Researcher: The target is a DUF6894 domain-containing protein from an Alphaproteobacteria bacterium: MRLVTAHMPRYYFNLRGRDALLQDEHGIPLPDGESAWYQAVRSAREVIRADLQIGIGWDGQAIEIIDESGIRIDEVPLHEVAQVFL

The starting antibody Fv, numbered sequentially along its heavy (H:) and light (L:) chains, is: VH: EVQLVESGPALVKPTQTLTLTCSFSGFSVTGSVVSYSWIRQPPGKALEWLALILSFNGEEYITYSSSLKTRLTISKDTSKSQVVLTMTNMDPVDTATYYCARSSLPRSRGRKLKPLWGRGTLVTVSS VL: QPVLTQPPSASGTPGQRVTISCSGSSSDLGNAFISWYQQVPGTAPKLLIYGNSKRHSGVPDRFSGSKSATSASLAISGLQSEDEADYYCAAKYFLDEPSVVFGGGTKLTVL

Predicted starting complex, target first:
């Protein structure tokens, strides 16, 4: 019988702006990179909704997905998320 | 790859309910975020967005134009490869070409899928 | 409800640079994502610019977009006869309920 150790990796969702990086210090335990990608899309949508009134430009902003080894495995640009809403 | 075809009645009488179907063929890659929108354009006038349905990760998100939301219903039937728009209480001012449009955000780092519009279908509202 | 104002017409001669504006209040254009569409009469609209300034795949680099607090602009350099069409800006808003608002459109004539 093969023993399988359940492990839910933790993923971090940094907001990269034009001139700044807002690091996610907490992260979210998610089953895999696909789940992390969907979470990044959800996070990007919430950033777009929350930040409209602050006047931060959206050009160049993205959610960076960092795995628990510290490797950036993907990114989701905010303007691409906004485009899918049409 | 993916094609969109709008279908429905060319002529509707005032007060009737309009039902439009957007049929799509070809499926996006698993793990995509996909949205469908309905947009209309009265003859010689500007484009007007009506509704959007967005699907990802087993969730569905629907929004409507605020001025028309009480008259609109959008739904998606994946088993039939269709998106359906229903608009109640039609009036001659609703005469327009109705377009279905699709956008997607694939997870793959490969080629980004193009936004796609159907050719549109003219709906005339007249007695 | 947001209002995006475009000039109803614009014109230029082949080889010229033409700019089409899309104006609104700072609250209407603020953090909205601006797209530009080209529509040849009798056809469906075609996406040119999204995300304020990103050219859609296959769009020539003589098309460019920009945005400020109260205005967005589509610029067409090296104007060609096939550029004669209607042009629409669209603002995508993501406040409490996502929505899309189109400008009134600009008919571009190539003289």
């Amino acid at each position: 019988m093969r023993l399988v150790t359940a492990h839910m990796p933790r993923y971090y969702f940094n907001l990269r702006g034009r001139d700044a990086l807002l690091q996610d210090e907490h992260g979210i335990p998610l089953p895999d990179g696909e789940s992390a990608w969907y979470q990044a899309v959800r996070s990007a949508r919430e950033v777009i909704r929350a930040d409209l009134q602050i006047g931060i430009g959206w050009d160049g902003q993205a959610i960076e997905i960092i795995d628990e080894s510290g490797i950036r495995i993907d990114e989701v640009p905010l303007h691409e998320v906004a485009q899918v809403f049409l | 790859e993916v094609q969109l075809v709008e279908s429905g009645p060319a002529l509707v009488k005032p007060t009737q309910t309009l039902t439009l179907t957007c049929s799509f063929s070809g499926f996006s890659v698993t793990g995509s975020v996909v949205s469908y929108s309905w947009i209309r354009q009265p003859p010689g006038k500007a484009l007007e967005w009506l509704a959007l349905i967005l699907s990802f990760n087993g969730e569905e998100y629907i929004t409507y134009s605020s001025s028309l939301k009480t008259r609109l219903t959008i739904s998606k039937d994946t088993s039939k490869s269709q998106v359906v728009l229903t608009m109640t209480n039609m009036d001659p001012v609703d005469t327009a070409t109705y377009y279905c449009a699709r956008s997607s955000l694939p997870r793959s780092r490969g080629r980004k899928l193009k936004p796609l519009w159907g050719r549109g279908t003219l709906v005339t509202v007249s007695s | 409800q947001p209002v995006l104002t475009q000039p109803p017409s614009a014109s230029g001669t082949p080889g010229q640079r033409v700019t089409i504006s899309c104006s609104g209040s700072s609250s209407d254009l603020g953090n909205a994502f601006i797209s530009w569409y080209q529509q040849v009469p009798g056809t469906a609209p075609k996406l040119l610019i999204y995300g304020n300034s990103k050219r859609h795949s296959g769009v020539p680099d003589r098309f460019s977009g920009s945005k400020s607090a109260t205005s967005a602009s589509l610029a067409i350099s090296g104007l060609q006869s096939e550029d004669e069409a209607d042009y629409y800006c669209a603002a995508k808003y993501f406040l409490d309920e996502p929505s899309v608002v189109f400008g009134g459109g600009t008919k571009l004539t190539v003289l």

Modeller: All structures and binding effects here are model predictions, so experiments might show something different.

Researcher: L:Phe94 in CDR-L3 rests against target Ile48, Arg49, Ala82 and Phe85. Tell me what L:Phe94Val does to affinity.

Modeller: It leaves predicted affinity about unchanged, so the starting design remains the baseline. Valine keeps those partners except Arg49, which L:Leu95 picks up. A smaller hydrophobic side chain seems sufficient here.

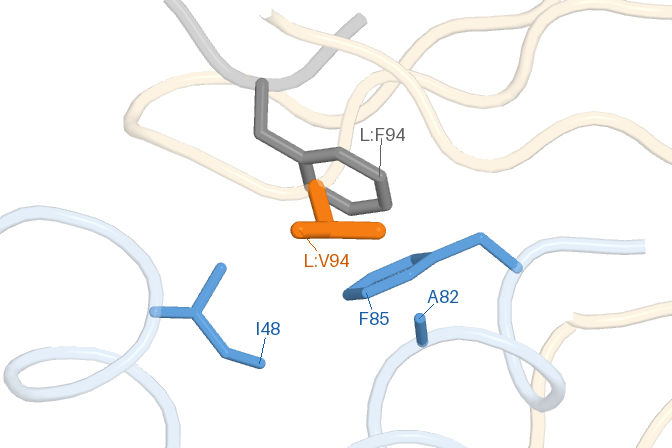
L:Phe94Val is shown in the new pose, with the old side chain gray, the new one orange, and target Ile48, Ala82 and Phe85 blue. The close-ups each come from a single predicted structure, whose polar contacts are dashed; the text follows the consensus of the predictions, so the two can differ.

Researcher: L:Ser53 in CDR-L2 only grazes target Asp59. Should the L:Ser53Phe mutant keep, gain or lose binding?

Modeller: It is expected to keep it, and the baseline stays. The phenylalanine finds no lasting partner on the target, which probably explains why its extra surface adds nothing.

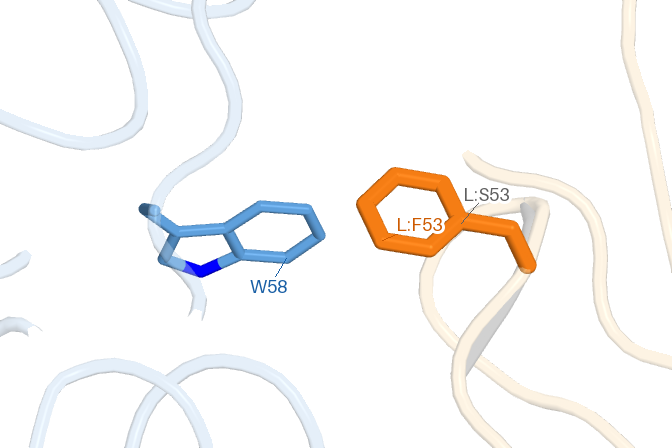
L:Ser53Phe is shown in the new pose with target Trp58.

Researcher: H:Asn57 in CDR-H2 lies against target Tyr38. In CDR-H3, H:Arg109 brushes target Asp74 and H:Lys114 has no stable contact. What's the binding verdict on H:Asn57Gly, H:Arg109Glu and H:Lys114Phe together?

Modeller: Unfavorable: much weaker predicted binding, so none is kept. The mutant cannot be placed reliably on the target. Glycine may give up the Tyr38 contact, and glutamate may repel Asp74, but the three effects cannot be separated.

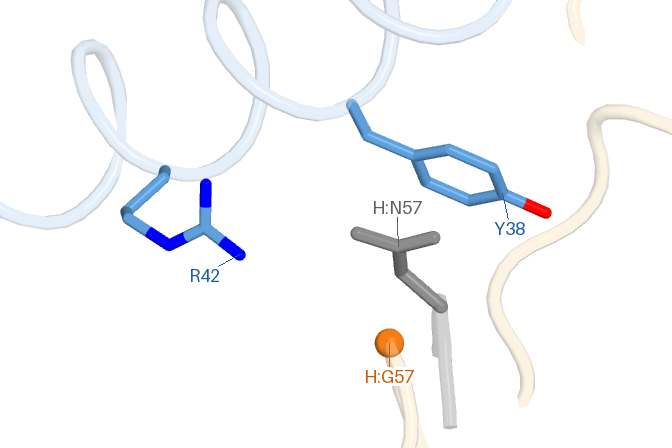
H:Asn57Gly is overlaid on the earlier pose, with target Tyr38 and Arg42.

Researcher: In CDR-H2, H:Leu52 touches target Phe85 and Leu86, and H:Phe56 touches Tyr38 and Arg42. L:Lys92 in CDR-L3 hydrogen-bonds to target Gln83 and meets Leu86. Would you expect H:Leu52Val, H:Phe56Met and L:Lys92Asn to destabilise the complex?

Modeller: No, predicted stability stays about the same, and the baseline holds. Valine keeps only target Phe85, methionine contacts Tyr38 and Val41, and asparagine touches Leu86 and hydrogen-bonds to its backbone. New bonds from H:Ser103 and L:Ser35 to the target's C-terminal backbone may offset the losses.

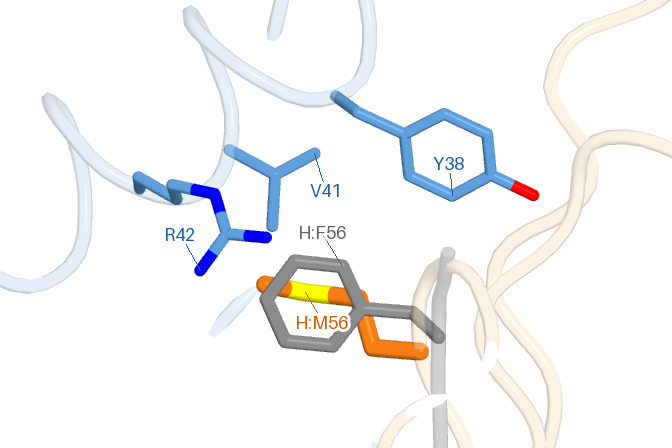
H:Phe56Met is shown with target Tyr38, Val41 and Arg42.

Researcher: L:Phe33 in CDR-L1 contacts target Trp58 and Ala82. Framework residue L:Tyr50 lies against target His79 and Gln83 and hydrogen-bonds to Glu80, while L:Phe94 has its original contacts. Would L:Phe33Tyr, L:Tyr50Phe and L:Phe94Leu be affinity-maturing?

Modeller: No, computed affinity stays flat, and they are not adopted. L:Tyr33 bonds to the backbone of target Ile48 and touches Ile48, Leu52, Trp58 and Leu86. L:Phe50 loses only the Glu80 bond. L:Leu94 meets target Ile48, Phe85 and Leu86, and its backbone bonds to Arg49. These conservative substitutions appear to trade comparable contacts.

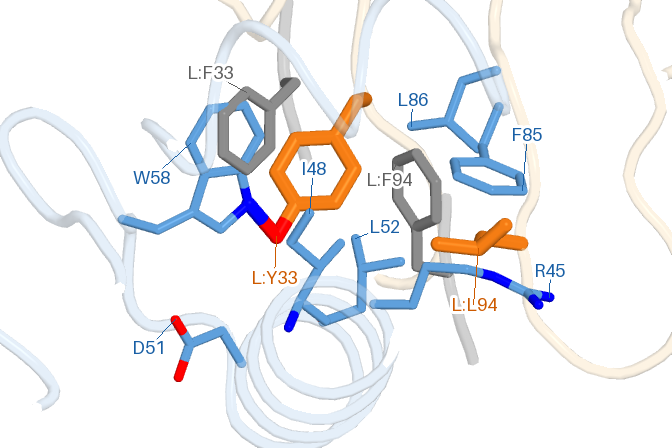
L:Phe94Leu and L:Phe33Tyr are shown among target residues including Ile48, Leu52, Trp58, Phe85 and Leu86.

Researcher: Tell me what L:Phe33Met alone does to affinity, replacing the ring beside target Trp58 and Ala82.

Modeller: Modelled affinity is essentially unchanged, so the baseline stands. Methionine reaches both residues, suggesting that hydrophobic bulk serves here without an aromatic ring.

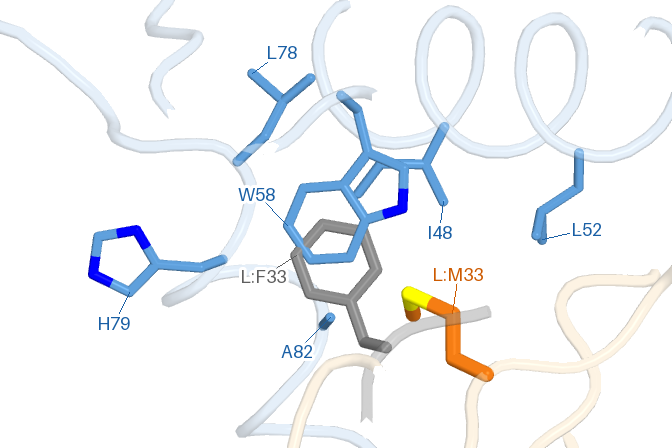
L:Phe33Met is shown with target Ile48, Leu52, Trp58, Leu78, His79 and Ala82.

Researcher: H:Ser32 in CDR-H1 skims target Tyr38. L:Asn31 in CDR-L1 touches target Leu52 and Gly55, bonding to the Leu52 backbone, and L:Lys92 bonds to Gln83. Does a mutant with H:Ser32Tyr, L:Asn31Ile and L:Lys92Val keep, gain or lose binding?

Modeller: It is predicted to keep it, without replacing the baseline. The tyrosine only brushes target Trp37 and Tyr38, isoleucine touches Leu52, and valine touches Phe85. Nonpolar contact may make up for the lost hydrogen bonds.

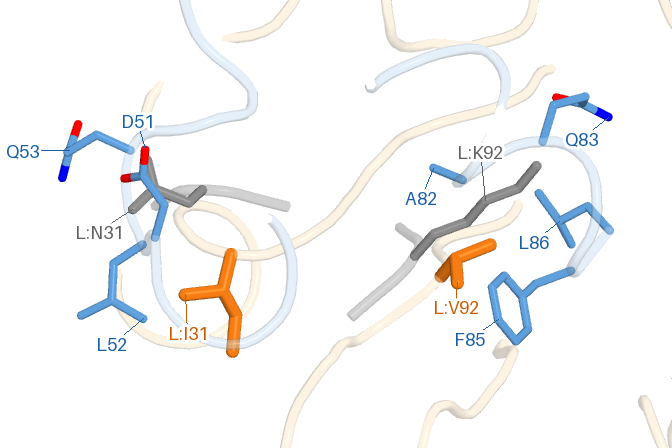
L:Asn31Ile and L:Lys92Val are shown with target residues including Leu52, Gln83, Phe85 and Leu86.

Researcher: H:Tyr61 in CDR-H2 leans on target Arg45 and Phe85. What's the verdict on H:Tyr61His?

Modeller: Indifferent: no real change in predicted binding, and no new baseline. Histidine makes no persistent contact with the target, so the tyrosine's packing probably contributes little.

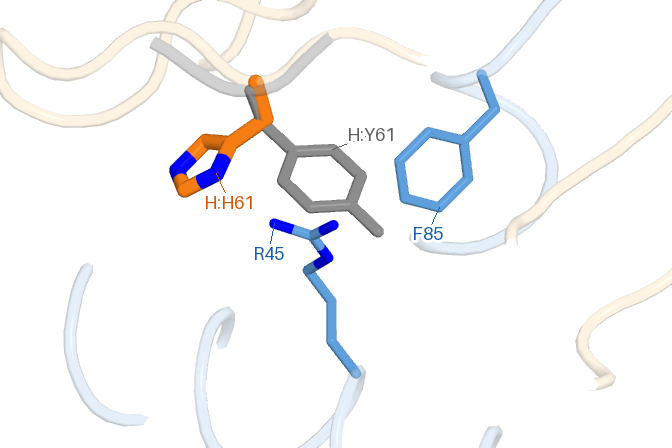
H:Tyr61His is shown with target Arg45 and Phe85.

Researcher: Would L:Tyr50His destabilise the complex, given the tyrosine's contacts with target His79, Glu80 and Gln83?

Modeller: No, modelled stability is about the same, and tyrosine stays. Histidine still sits against His79 and Gln83, and it hydrogen-bonds to Gln83 instead of Glu80. As with phenylalanine, a ring seems to serve without the Glu80 bond.

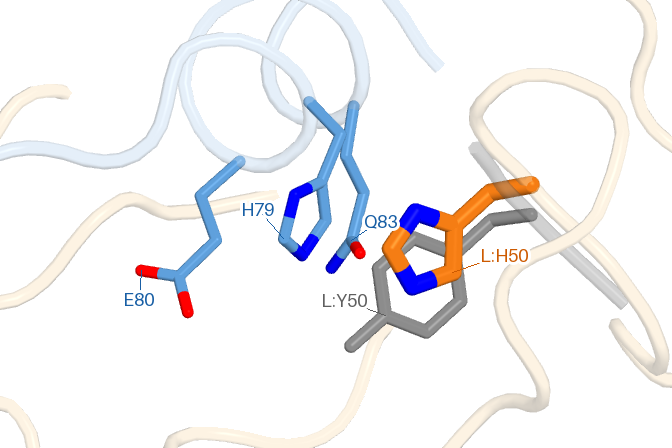
L:Tyr50His is shown with target His79, Glu80 and Gln83.

Researcher: Back at the ring touching target Ile48, Arg49, Ala82 and Phe85, would L:Phe94Ile count as affinity-maturing?

Modeller: No, predicted affinity stays flat, and the baseline is retained. Isoleucine keeps all but Arg49, and its backbone bonds to target Arg45. With valine and leucine also tolerated, this patch appears to accept various hydrophobic shapes.

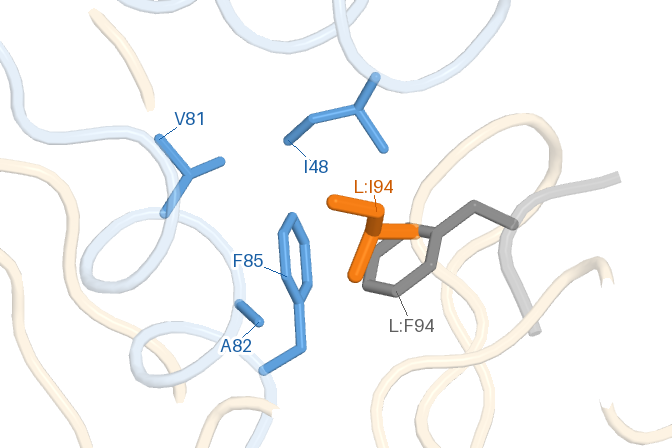
L:Phe94Ile is shown in the new pose with target Ile48, Val81, Ala82 and Phe85.

Researcher: H:Gly110 and H:Arg111 in CDR-H3 have no consistent contact with the target. Tell me what H:Gly110Glu with H:Arg111Thr does to affinity.

Modeller: The pair raises predicted affinity, and this mutant becomes the baseline. Neither new residue settles against the target. Elsewhere, L:Phe33 trades target Ala82 for Leu52, L:Asn31 stops packing against Leu52, and H:Val33 loses Val84. These contacts don't explain the gain, though altered loop shape or reduced positive charge might.

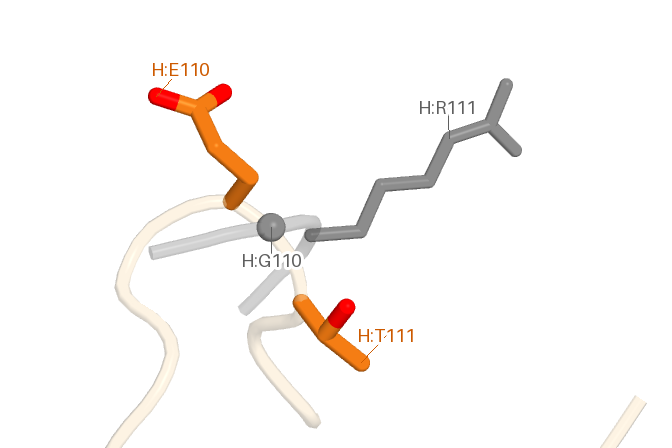
H:Arg111Thr and H:Gly110Glu are shown, with no target residue near enough to draw.

Researcher: In this baseline, L:Lys92 touches target Leu86 and bonds to its backbone. Should L:Lys92Leu keep, gain or lose binding?

Modeller: It is expected to gain binding, and it is carried forward. Leucine nestles against target Phe85 and Leu86, and the pose shifts. H:Val33 regains target Val84, H:Ser35 bonds to that residue's backbone, and H:Leu52 meets Phe85. The benefit may come from this reseating more than from hydrophobicity alone, since the earlier mutant containing L:Val92 shows no gain.

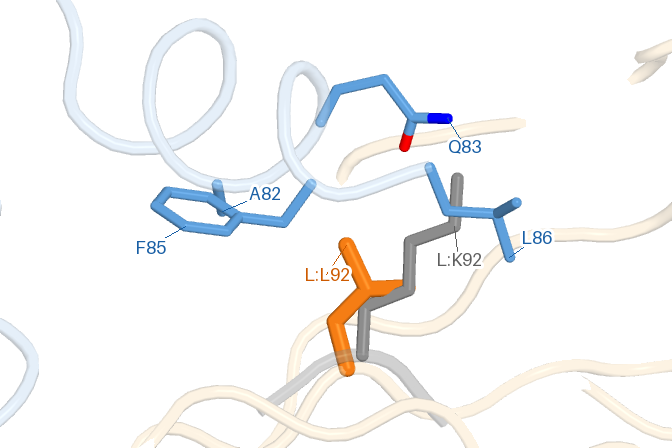
L:Lys92Leu is shown in the new pose with target Ala82, Gln83, Phe85 and Leu86.

Researcher: H:Leu54 in CDR-H2 contacts target Phe85. L:Tyr50 covers target His79, Glu80 and Gln83, bonding to Glu80, and L:Ala90 in CDR-L3 grazes Leu86. What's the verdict on H:Leu54Ile, L:Tyr50Ile and L:Ala90His?

Modeller: Unfavorable: far weaker computed binding, so the baseline stays. H:Ile54 touches target Val84 and Phe85, while L:His90 hardly reaches Leu86. L:Ile50 meets target Gln83 and Leu86 but loses His79 and Glu80. Losing the ring is a plausible cause, since phenylalanine and histidine are tolerated there, but no mutant isolates it.

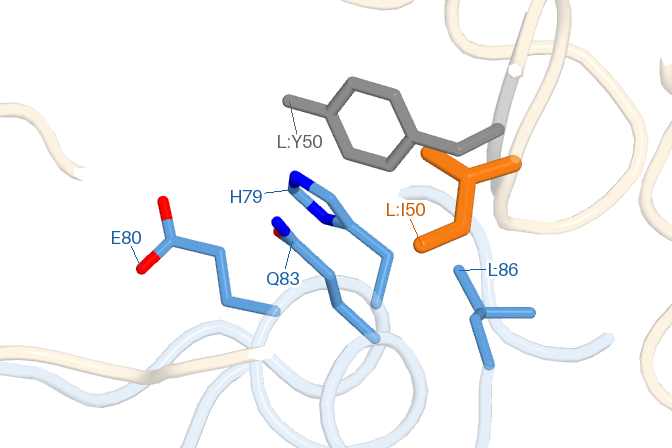
L:Tyr50Ile is shown with target His79, Glu80, Gln83 and Leu86.

Researcher: H:Phe56 now contacts target Tyr38, Val41 and Arg42, H:Asn57 contacts Tyr38, and L:Asn31 contacts Asp51. Would you expect H:Phe56Leu, H:Asn57Glu and L:Asn31Ser to destabilise the complex?

Modeller: No, the complex is predicted to be stabilised, and all three enter the baseline. Leucine keeps the ring's partners and adds target Phe85. Glutamate stays against Tyr38 and forms a salt bridge with Arg42. Serine hydrogen-bonds to target Asp51 and, through its backbone, to Trp58. Charge pairing and the new polar bonds could both help, though the credit belongs to the set.

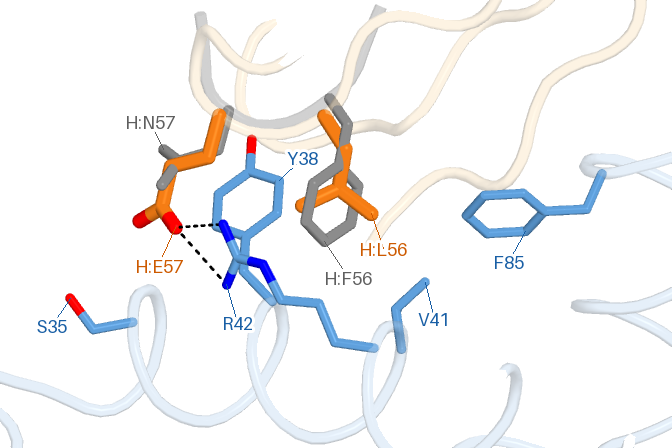
H:Phe56Leu and H:Asn57Glu are shown with target Ser35, Tyr38, Val41, Arg42 and Phe85.

Researcher: H:Val33 in CDR-H1 sits among target Trp37, Tyr38, Val41 and Val84. L:Phe33 now touches target Ile48, Trp58, Leu78, His79 and Ala82. Would H:Val33Arg with L:Phe33Tyr mature affinity?

Modeller: No, the pair sharply erodes predicted affinity and is dropped. Arginine loses Val41 and Val84, tyrosine loses Trp58, and a salt bridge between H:Glu59 and target Arg42 disappears. A long, charged side chain probably fits the valine's hydrophobic site poorly. L:Phe33Tyr is tolerated in an earlier combination, but it could still contribute here.

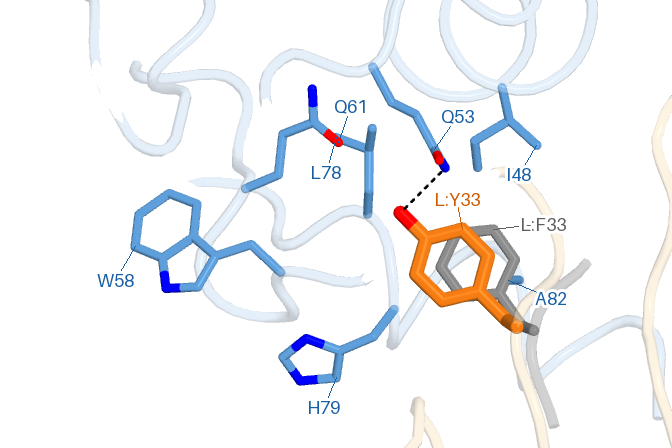
L:Phe33Tyr is shown with target residues including Ile48, Trp58, Leu78, His79 and Ala82.

Researcher: H:Ser108 in CDR-H3 has no regular target partner, L:Ser31 bonds to target Asp51 and Trp58, and L:Leu92 touches Gln83 and Leu86. Tell me what H:Ser108Leu, L:Ser31Asn and L:Leu92Lys do to affinity.

Modeller: They leave computed affinity about level, and the baseline holds. H:Leu108 finds no firm contact. Asparagine keeps both bonds and adds one to the backbone of target Ile48, while lysine bonds to the backbones of Ala82, Gln83 and Leu86. Both original light-chain residues thus seem workable in this setting, perhaps because their polar groups find partners.

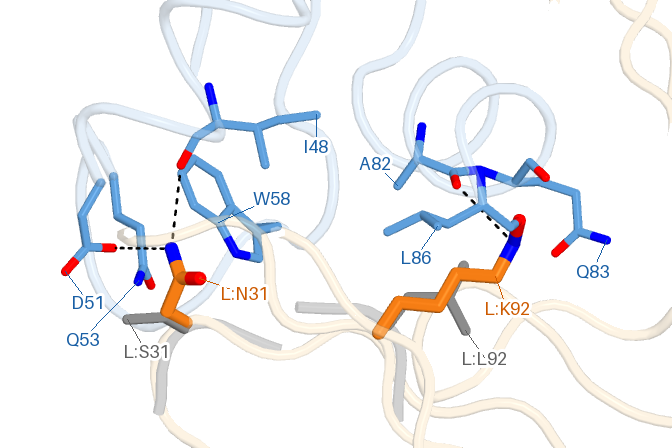
L:Leu92Lys and L:Ser31Asn are shown with target residues including Ile48, Asp51, Trp58, Ala82, Gln83 and Leu86.

Researcher: H:Leu54 rests on target Val84 and Phe85, and L:Tyr93 in CDR-L3 just reaches Leu86. Does H:Leu54Lys with L:Tyr93Phe keep, gain or lose binding?

Modeller: It is expected to lose a great deal, and neither is kept. Lysine retains Phe85, loses Val84 and brings its positive charge close to target Arg45. L:Phe93 has no lasting contact. Repulsion and poorer hydrophobic packing are the likely causes, although the substitutions are not separated.

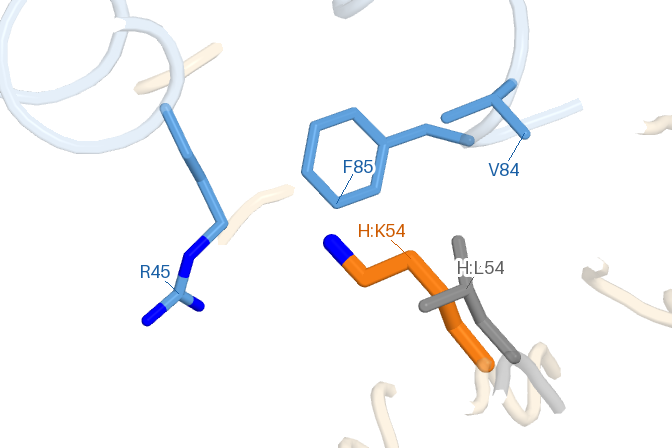
H:Leu54Lys is shown with target Arg45, Val84 and Phe85.

Researcher: Which design is best overall?

Modeller: The baseline carrying H:Phe56Leu, H:Asn57Glu, H:Gly110Glu, H:Arg111Thr, L:Asn31Ser and L:Lys92Leu. It is predicted to bind far better than the starting design, with moderate confidence in the modelled interface. Its sequence is: VH: EVQLVESGPALVKPTQTLTLTCSFSGFSVTGSVVSYSWIRQPPGKALEWLALILSLEGEEYITYSSSLKTRLTISKDTSKSQVVLTMTNMDPVDTATYYCARSSLPRSRETKLKPLWGRGTLVTVSS VL: QPVLTQPPSASGTPGQRVTISCSGSSSDLGSAFISWYQQVPGTAPKLLIYGNSKRHSGVPDRFSGSKSATSASLAISGLQSEDEADYYCAALYFLDEPSVVFGGGTKLTVL

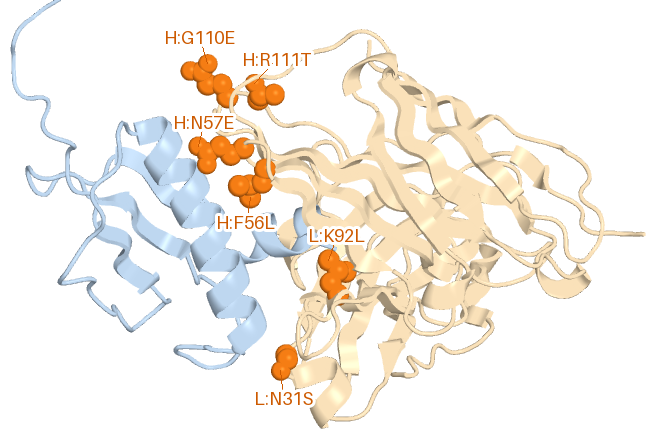
The whole final complex is shown with the target pale blue, the binder pale orange, and side chains that differ from the start as orange spheres.

Researcher: What does this target want from a binder?

Modeller: The predictions favor hydrophobic coverage of target Trp37, Tyr38 and Val41 and of the C-terminal stretch from Val81 to Leu86. Aliphatic residues supply much of it: H:Val33, H:Leu52, H:Leu54, H:Leu56, H:Leu105 and L:Leu92, although a hydrogen-bonded lysine can serve at that last position. L:Phe33 and L:Phe94 extend the coverage toward target Ile48 and tolerate other hydrophobic side chains, while L:Tyr50 seems best kept as a ring beside target His79.

Around this core, they favor complementary polar groups: acidic H:Glu57 and H:Glu59 by target Arg42, basic H:Arg107 by Asp74, and a hydrogen-bonding residue such as L:Ser31 by Asp51. They also favor H:Glu110 with H:Thr111, for reasons the contacts leave open.

The warnings are inferred from combined substitutions. The predictions argue against positive charge in place of H:Val33 or H:Leu54, against losing the ring of L:Tyr50, and against removing the H:Asn57 side chain while replacing basic H:Arg109 and H:Lys114.